# Antibody Fv variants against a Flavobacteriaceae carrier domain-containing protein

Target, a carrier domain-containing protein from Flavobacteriaceae: MFSFFENKKEKESSSSNEKSSLDIVKELVLRINEDIDTDKIKPEELLENLGLDSIKFMDILLSLEDILGMELEYFIEEIELSEIVRVEDLVNTIDKLKS

Starting Fv, with VH and VL each numbered sequentially: VH: QVQLQQPGTELVKPGASVKLSCKASGYEFTYFYMHWVKQRPGQGLEWIGHIFPYFGKTNYNEKFKRMATLTVDKSSSTAYMQLSSLTSEDSAVYYCARRGLFSVGSDAYWGQGTSVTVSS VL: EIQMTQTTSSLSASLGDRVTISCRASQDINRLLNWYQQKPDGTVKLLIYYADLLNSGVPSRFSGSGSGTDYSLTISNLEQEDIATYFCQQLKSTPRTFGGGTKLEIK

Every structure and binding effect described here is computed, not measured.

## 1. VL Y50→L

Introduced into CDR-L2, VL Y50→L gives a predicted affinity close to that of the starting design. Leucine rests against target V85 just as tyrosine does, which suggests that this contact does not require an aromatic ring. The starting design remains the parent, the best design so far and the basis of the next variant.

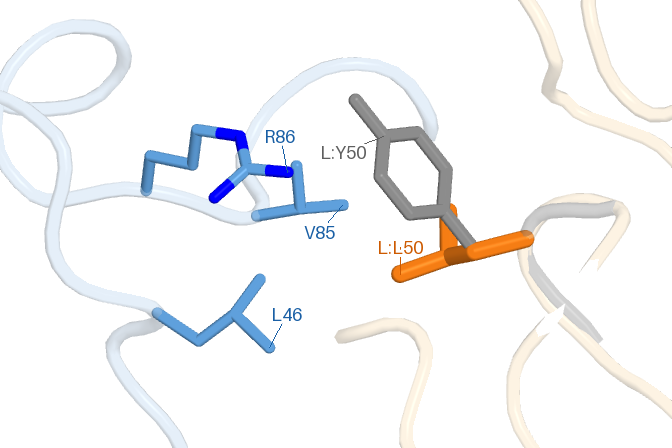
VL Y50→L near target L46, V85 and R86, with the old side chain in gray, the new one in orange and target residues in blue. Only one of the repeated predictions is pictured each time, with dashes for its possible hydrogen bonds; some don't hold up in repeat predictions, and the text doesn't count them.

## 2. VH Y31→L

Under VH Y31→L, predicted binding to the target is worse. This CDR-H1 tyrosine lies across target I55 and M58, about a helical turn apart. Leucine keeps I55 and makes a backbone hydrogen bond to target S54, but loses M58, possibly because it is too short to span the pair. New contacts from VH F55, VL Y50 and VL R96 do not compensate, and the substitution is dropped.

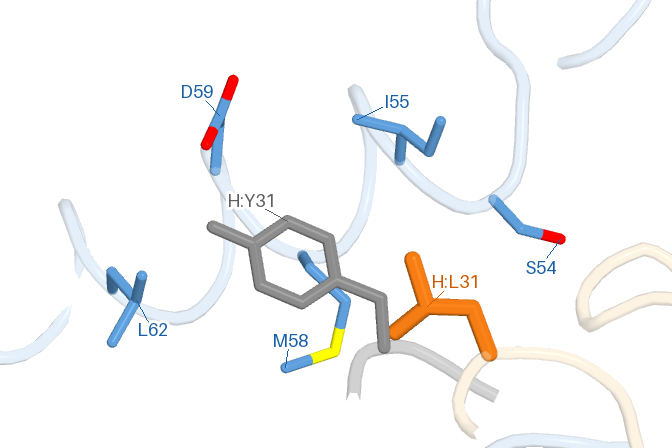
VH Y31→L with target S54, I55 and M58.

## 3. VH F55→R

In the VH F55→R variant, modelled recognition of the target is far poorer. The parent's CDR-H2 phenylalanine sits against target L72 and E73, whereas the variant cannot be placed reliably on the target. Although target E73 and E77 offer negative charge nearby, a flat nonpolar ring seems to suit this spot better than a flexible cation. Phenylalanine stays.

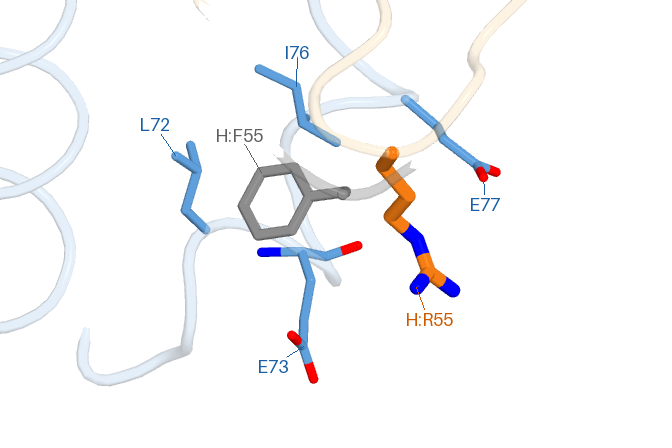
VH F55→R with target L72, E73, I76 and E77.

## 4. VH K57→Y

With VH K57→Y, the binder is predicted to perform like the parent. The CDR-H2 lysine forms a salt bridge with target E77. Tyrosine instead hydrogen-bonds to target E73 and lies against I76 and E77, while VH F55 also reaches target I76. The new contacts appear to offset the lost charge pair, and the parent is unchanged.

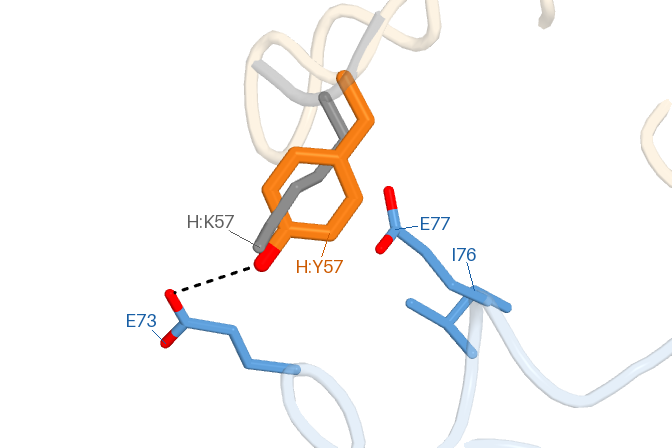
VH K57→Y with target E73, I76 and E77.

## 5. VH F52→Y and VL Y50→S

Introduced together, VH F52→Y and VL Y50→S give a severely compromised predicted affinity. In the parent, VH F52 in CDR-H2 touches target M58 and I76, and VL Y50 covers target V85. The variant yields no dependable model of the complex. Both substitutions make a nonpolar contact more polar, but their effects cannot be separated here. Neither is kept.

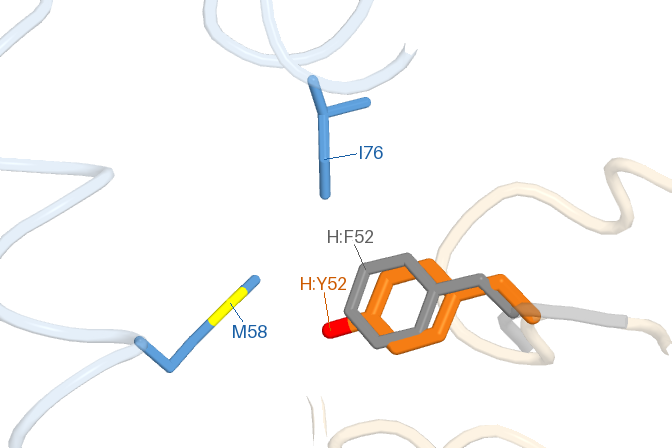
VH F52→Y with target M58 and I76.

## 6. VH F102→Y

Under VH F102→Y, computed binding is better. The CDR-H3 phenylalanine nestles among target L47, L52, D53, F57 and I84. Tyrosine keeps all of these but D53 and adds hydrogen bonds to the target backbone at E48 and L52. Its hydroxyl probably pays off because it finds polar partners while the ring stays in hydrophobic surroundings.

Hydrogen bonds also appear nearby, from VH S106 to target E48, from VH D107 to the backbone of target S54, and between the backbones of VH S103 and target I84. This variant becomes the parent.

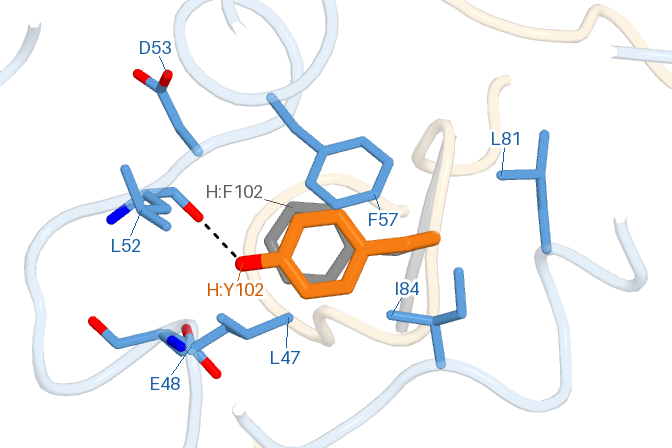
VH F102→Y among target L47, E48, L52, F57 and I84.

## 7. VH L101→I

In the VH L101→I variant, predicted recognition is intact. Both CDR-H3 residues make a backbone hydrogen bond to target S54 and touch F57 and M58. Isoleucine also leans on S54, while both this position and VH Y33 lose target L81. The shared hydrophobic contacts seem sufficient for either isomer, and the parent keeps leucine.

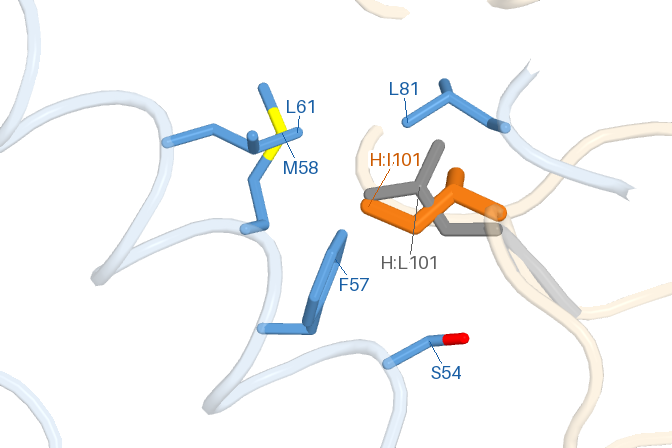
VH L101→I with target S54, F57, M58 and L81.

## 8. VH Y31→M

Carrying VH Y31→M, the binder is expected to perform about as well as the parent. Methionine preserves the contacts with target I55 and M58, suggesting that its unbranched chain supplies the reach that leucine lacks. Elsewhere, VH E28 meets target I55, and VH S106 loses its hydrogen bond to target E48. The substitution is not carried forward.

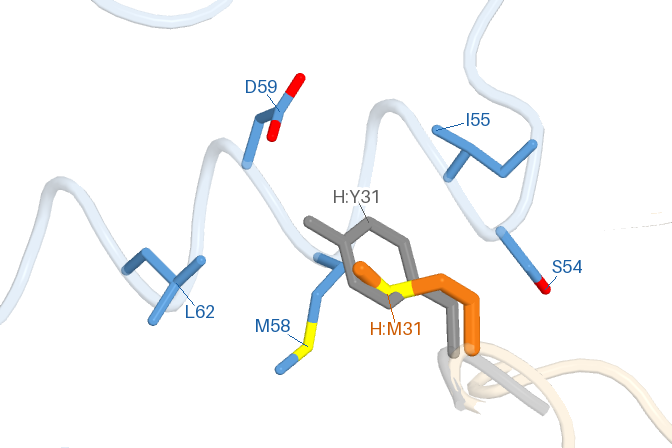
VH Y31→M with target I55, M58 and neighbouring residues.

## 9. VH F32→L and VH F52→Y

Introduced as a pair, VH F32→L and VH F52→Y give a much weaker predicted affinity. In CDR-H1, leucine retains the phenylalanine's contact with target S54 but loses I55. In CDR-H2, tyrosine only grazes target M58 and I76. Thinner hydrophobic packing at either site or both could account for the drop. The parent stands.

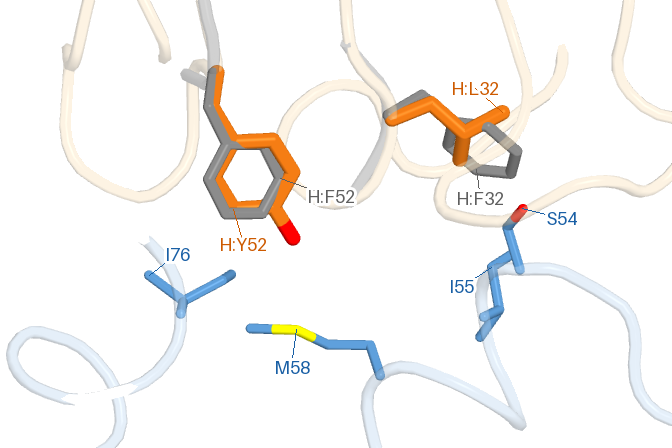
VH F32→L and VH F52→Y with target S54, I55, M58 and I76.

## 10. VH F52→Y

Under VH F52→Y alone, modelled binding is worse. The ring still meets target M58 and I76, but the added hydroxyl gains no hydrogen bond to the target, so it may be shedding water with nothing in return. The loss is smaller than in variant 9, implying that VH F32→L adds to the damage there. Phenylalanine is retained.

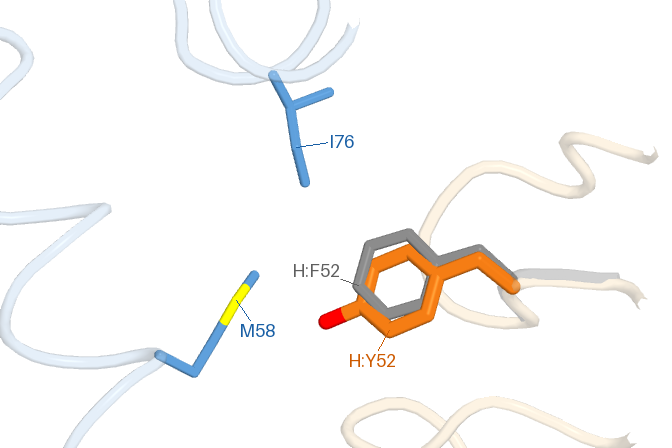
VH F52→Y beside target M58 and I76.

## 11. VL Y50→W

In the VL Y50→W variant, computed recognition is poorer. Tryptophan touches target V85, as tyrosine and leucine do, so the contacts do not explain the result. Its larger ring system may simply be harder to accommodate. The parent keeps tyrosine.

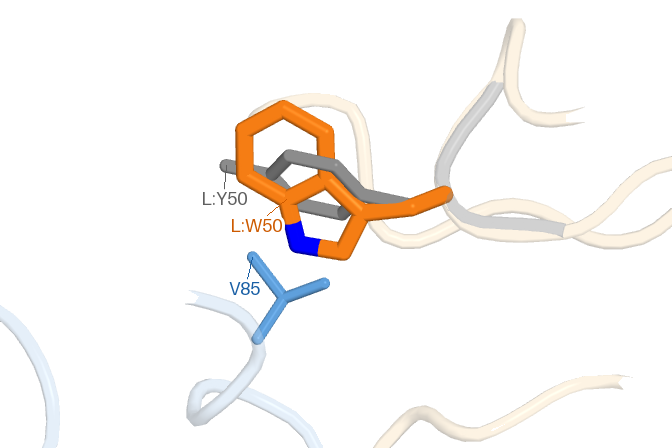
VL Y50→W with target V85.

## 12. VH Y31→W

With VH Y31→W, the binder is predicted to underperform the parent. Contacts with target I55 and M58 persist, leaving no obvious cause. Taken with leucine and methionine, the result suggests that this position needs to reach both residues without excess bulk. The substitution is dropped.

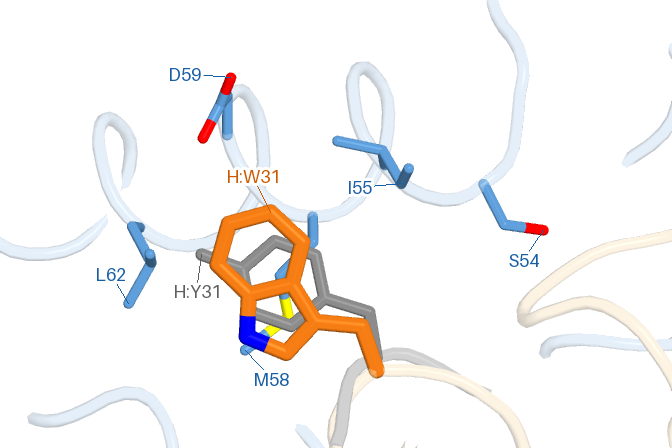
VH Y31→W with target I55, M58, D59 and L62.

## 13. VH D107→A

Introduced into CDR-H3, VH D107→A sharply lowers the predicted affinity. The parent's aspartate hydrogen-bonds to both the side chain and the backbone of target S54, which alanine's methyl group cannot do. The variant's placement on the target is uncertain, consistent with the loss of a polar anchor. Aspartate stays.

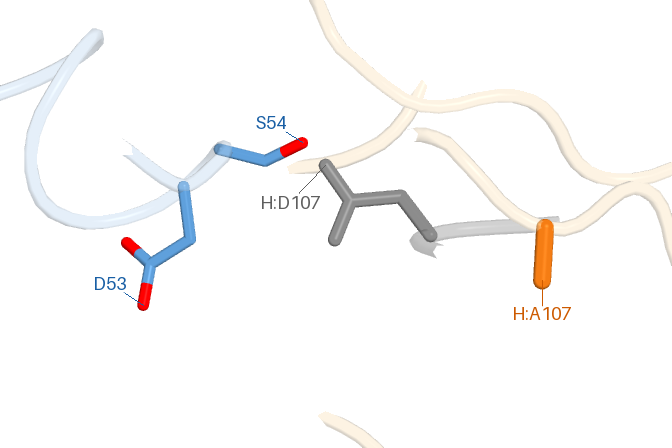
VH D107→A with target D53 and S54.

## 14. VH S103→N

Under VH S103→N, predicted binding is better. Like serine, this CDR-H3 asparagine hydrogen-bonds to the backbone of target S82 and pairs its own backbone with that of target I84. It also settles against target S82 and V85, and VL L91 gains packing against S82 too. The larger polar side chain seems to fill more of the interface while preserving the hydrogen bonds. This variant becomes the parent, with VH Y102 still in place.

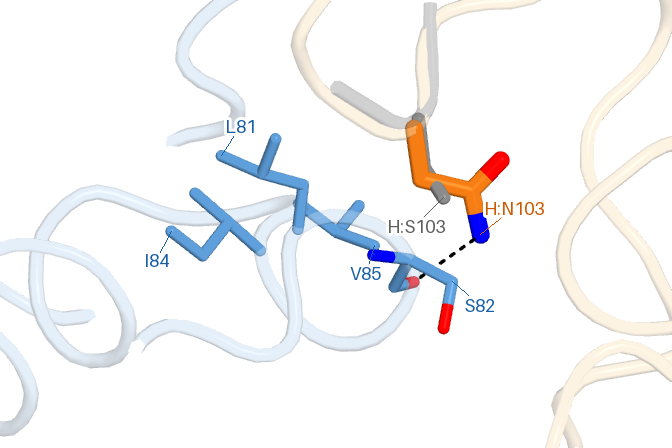
VH S103→N with target L81, S82, I84 and V85.

## 15. VH D107→V and VL Y50→Q

In the variant with VH D107→V and VL Y50→Q, predicted recognition is far poorer. Valine removes the carboxylate that bonds to target S54, and glutamine replaces the ring on target V85 with a polar chain. No reliable binding geometry emerges. Variant 13 suggests that losing the aspartate could be enough, but the glutamine's share is unknown. Neither is kept.

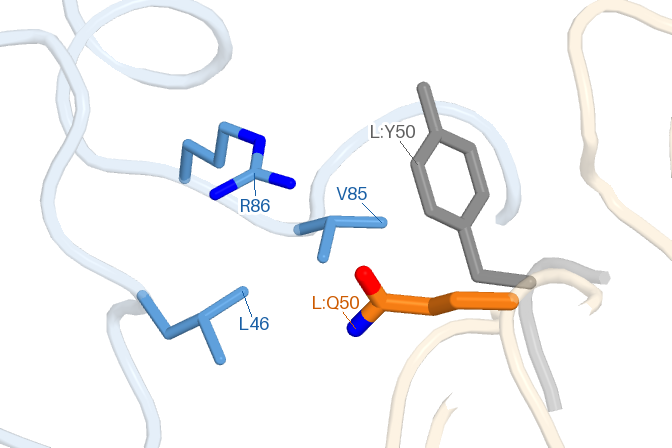
VL Y50→Q, laid onto the parent's pose, with target L46, V85 and R86.

## 16. VH N103→G

With VH N103→G, the binder is predicted to fall far below the parent. Glycine keeps only the backbone pairing with target I84, giving up the hydrogen bond to S82 and the packing against S82 and V85. VL L91 also loses its packing on target S82, although VH L101 picks up target L81. The missing side chain, and perhaps a floppier loop, would explain the loss. Asparagine remains.

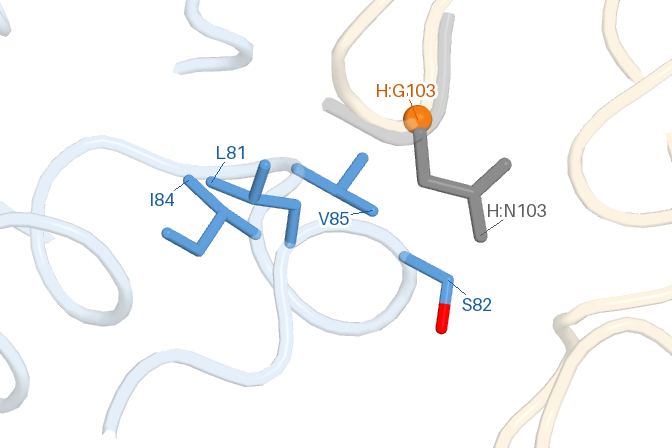
VH N103→G with target L81, S82, I84 and V85.

## 17. VH Y33→G

Introduced into CDR-H1, VH Y33→G compromises the computed affinity. Tyrosine rests on target L81, whereas glycine makes no lasting contact with the target. VH F52 also loses target I76, so the tyrosine may help position that ring as well as supplying its own hydrophobic surface. The parent is unchanged.

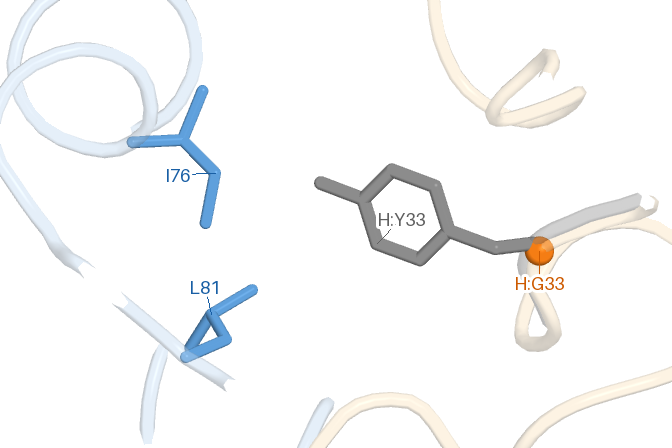
VH Y33→G with target I76 and L81.

## 18. VH E28→T and VL L91→V

Under VH E28→T and VL L91→V together, predicted binding is better. In CDR-H1, glutamate has no persistent target contact, while threonine lies against target I55. In CDR-L3, valine preserves leucine's backbone hydrogen bond and packing with target S82. A small uncharged residue plausibly suits the nonpolar I55, but neither substitution is tested alone, so the gain belongs to the pair. Both are kept.

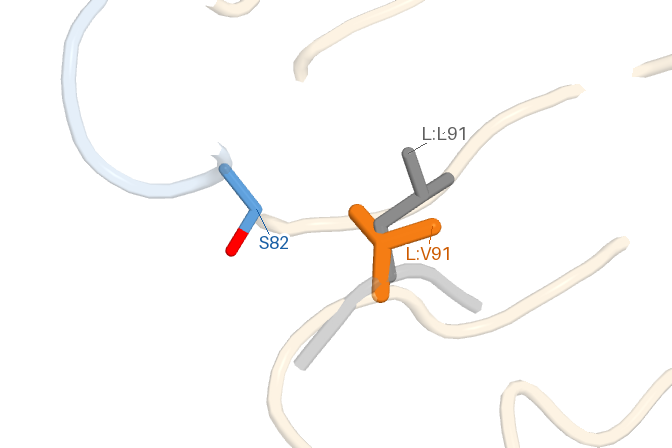
VL L91→V with target S82.

## The final design

The best design is variant 18, which combines VH E28→T, VH F102→Y, VH S103→N and VL L91→V. It is predicted to bind far better than the starting Fv, and its interface is modelled with confidence.

Final sequence: VH: QVQLQQPGTELVKPGASVKLSCKASGYTFTYFYMHWVKQRPGQGLEWIGHIFPYFGKTNYNEKFKRMATLTVDKSSSTAYMQLSSLTSEDSAVYYCARRGLYNVGSDAYWGQGTSVTVSS VL: EIQMTQTTSSLSASLGDRVTISCRASQDINRLLNWYQQKPDGTVKLLIYYADLLNSGVPSRFSGSGSGTDYSLTISNLEQEDIATYFCQQVKSTPRTFGGGTKLEIK

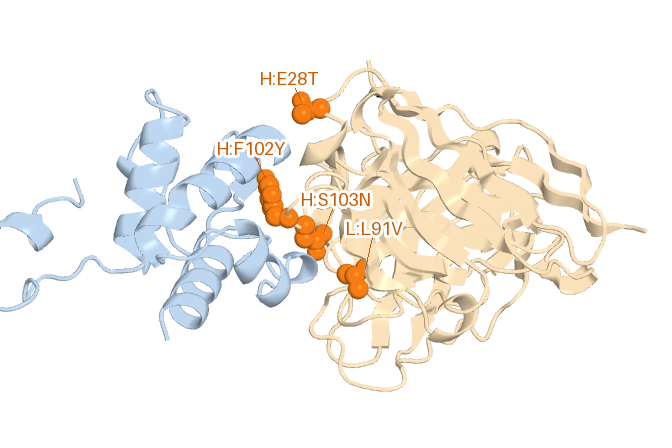
The whole final complex, with the target in pale blue, the binder in pale orange and side chains that differ from the start as orange spheres.

## What this target wants from a binder

The predictions favor a CDR-H3 that combines hydrophobic packing with hydrogen bonds to the target backbone. Tyrosine at VH 102 does both among target L47, E48, L52, F57 and I84, as does asparagine at VH 103 along target S82 to V85. Aspartate is favored at VH 107, facing target S54, while VH 101 accepts leucine or isoleucine against target F57 and M58.

On the target's helices, the models prefer phenylalanine at VH 52, VH 55 and probably VH 32, with tyrosine at VH 33. VH 31 takes tyrosine or methionine to span target I55 and M58. There is also latitude at VH 57 (lysine or tyrosine) and VL 50 (tyrosine or leucine). Threonine at VH 28 and valine at VL 91 are supported only as a pair.

The predictions argue against a hydroxyl at VH 52, arginine at VH 55, leucine at VH 31, and tryptophan at VH 31 or VL 50. They also disfavor cutting VH 33 or VH 103 back to glycine, or making VH 107 nonpolar. Across these variants, an added polar group appears most useful where it finds a hydrogen-bond partner and leaves the hydrophobic packing in place.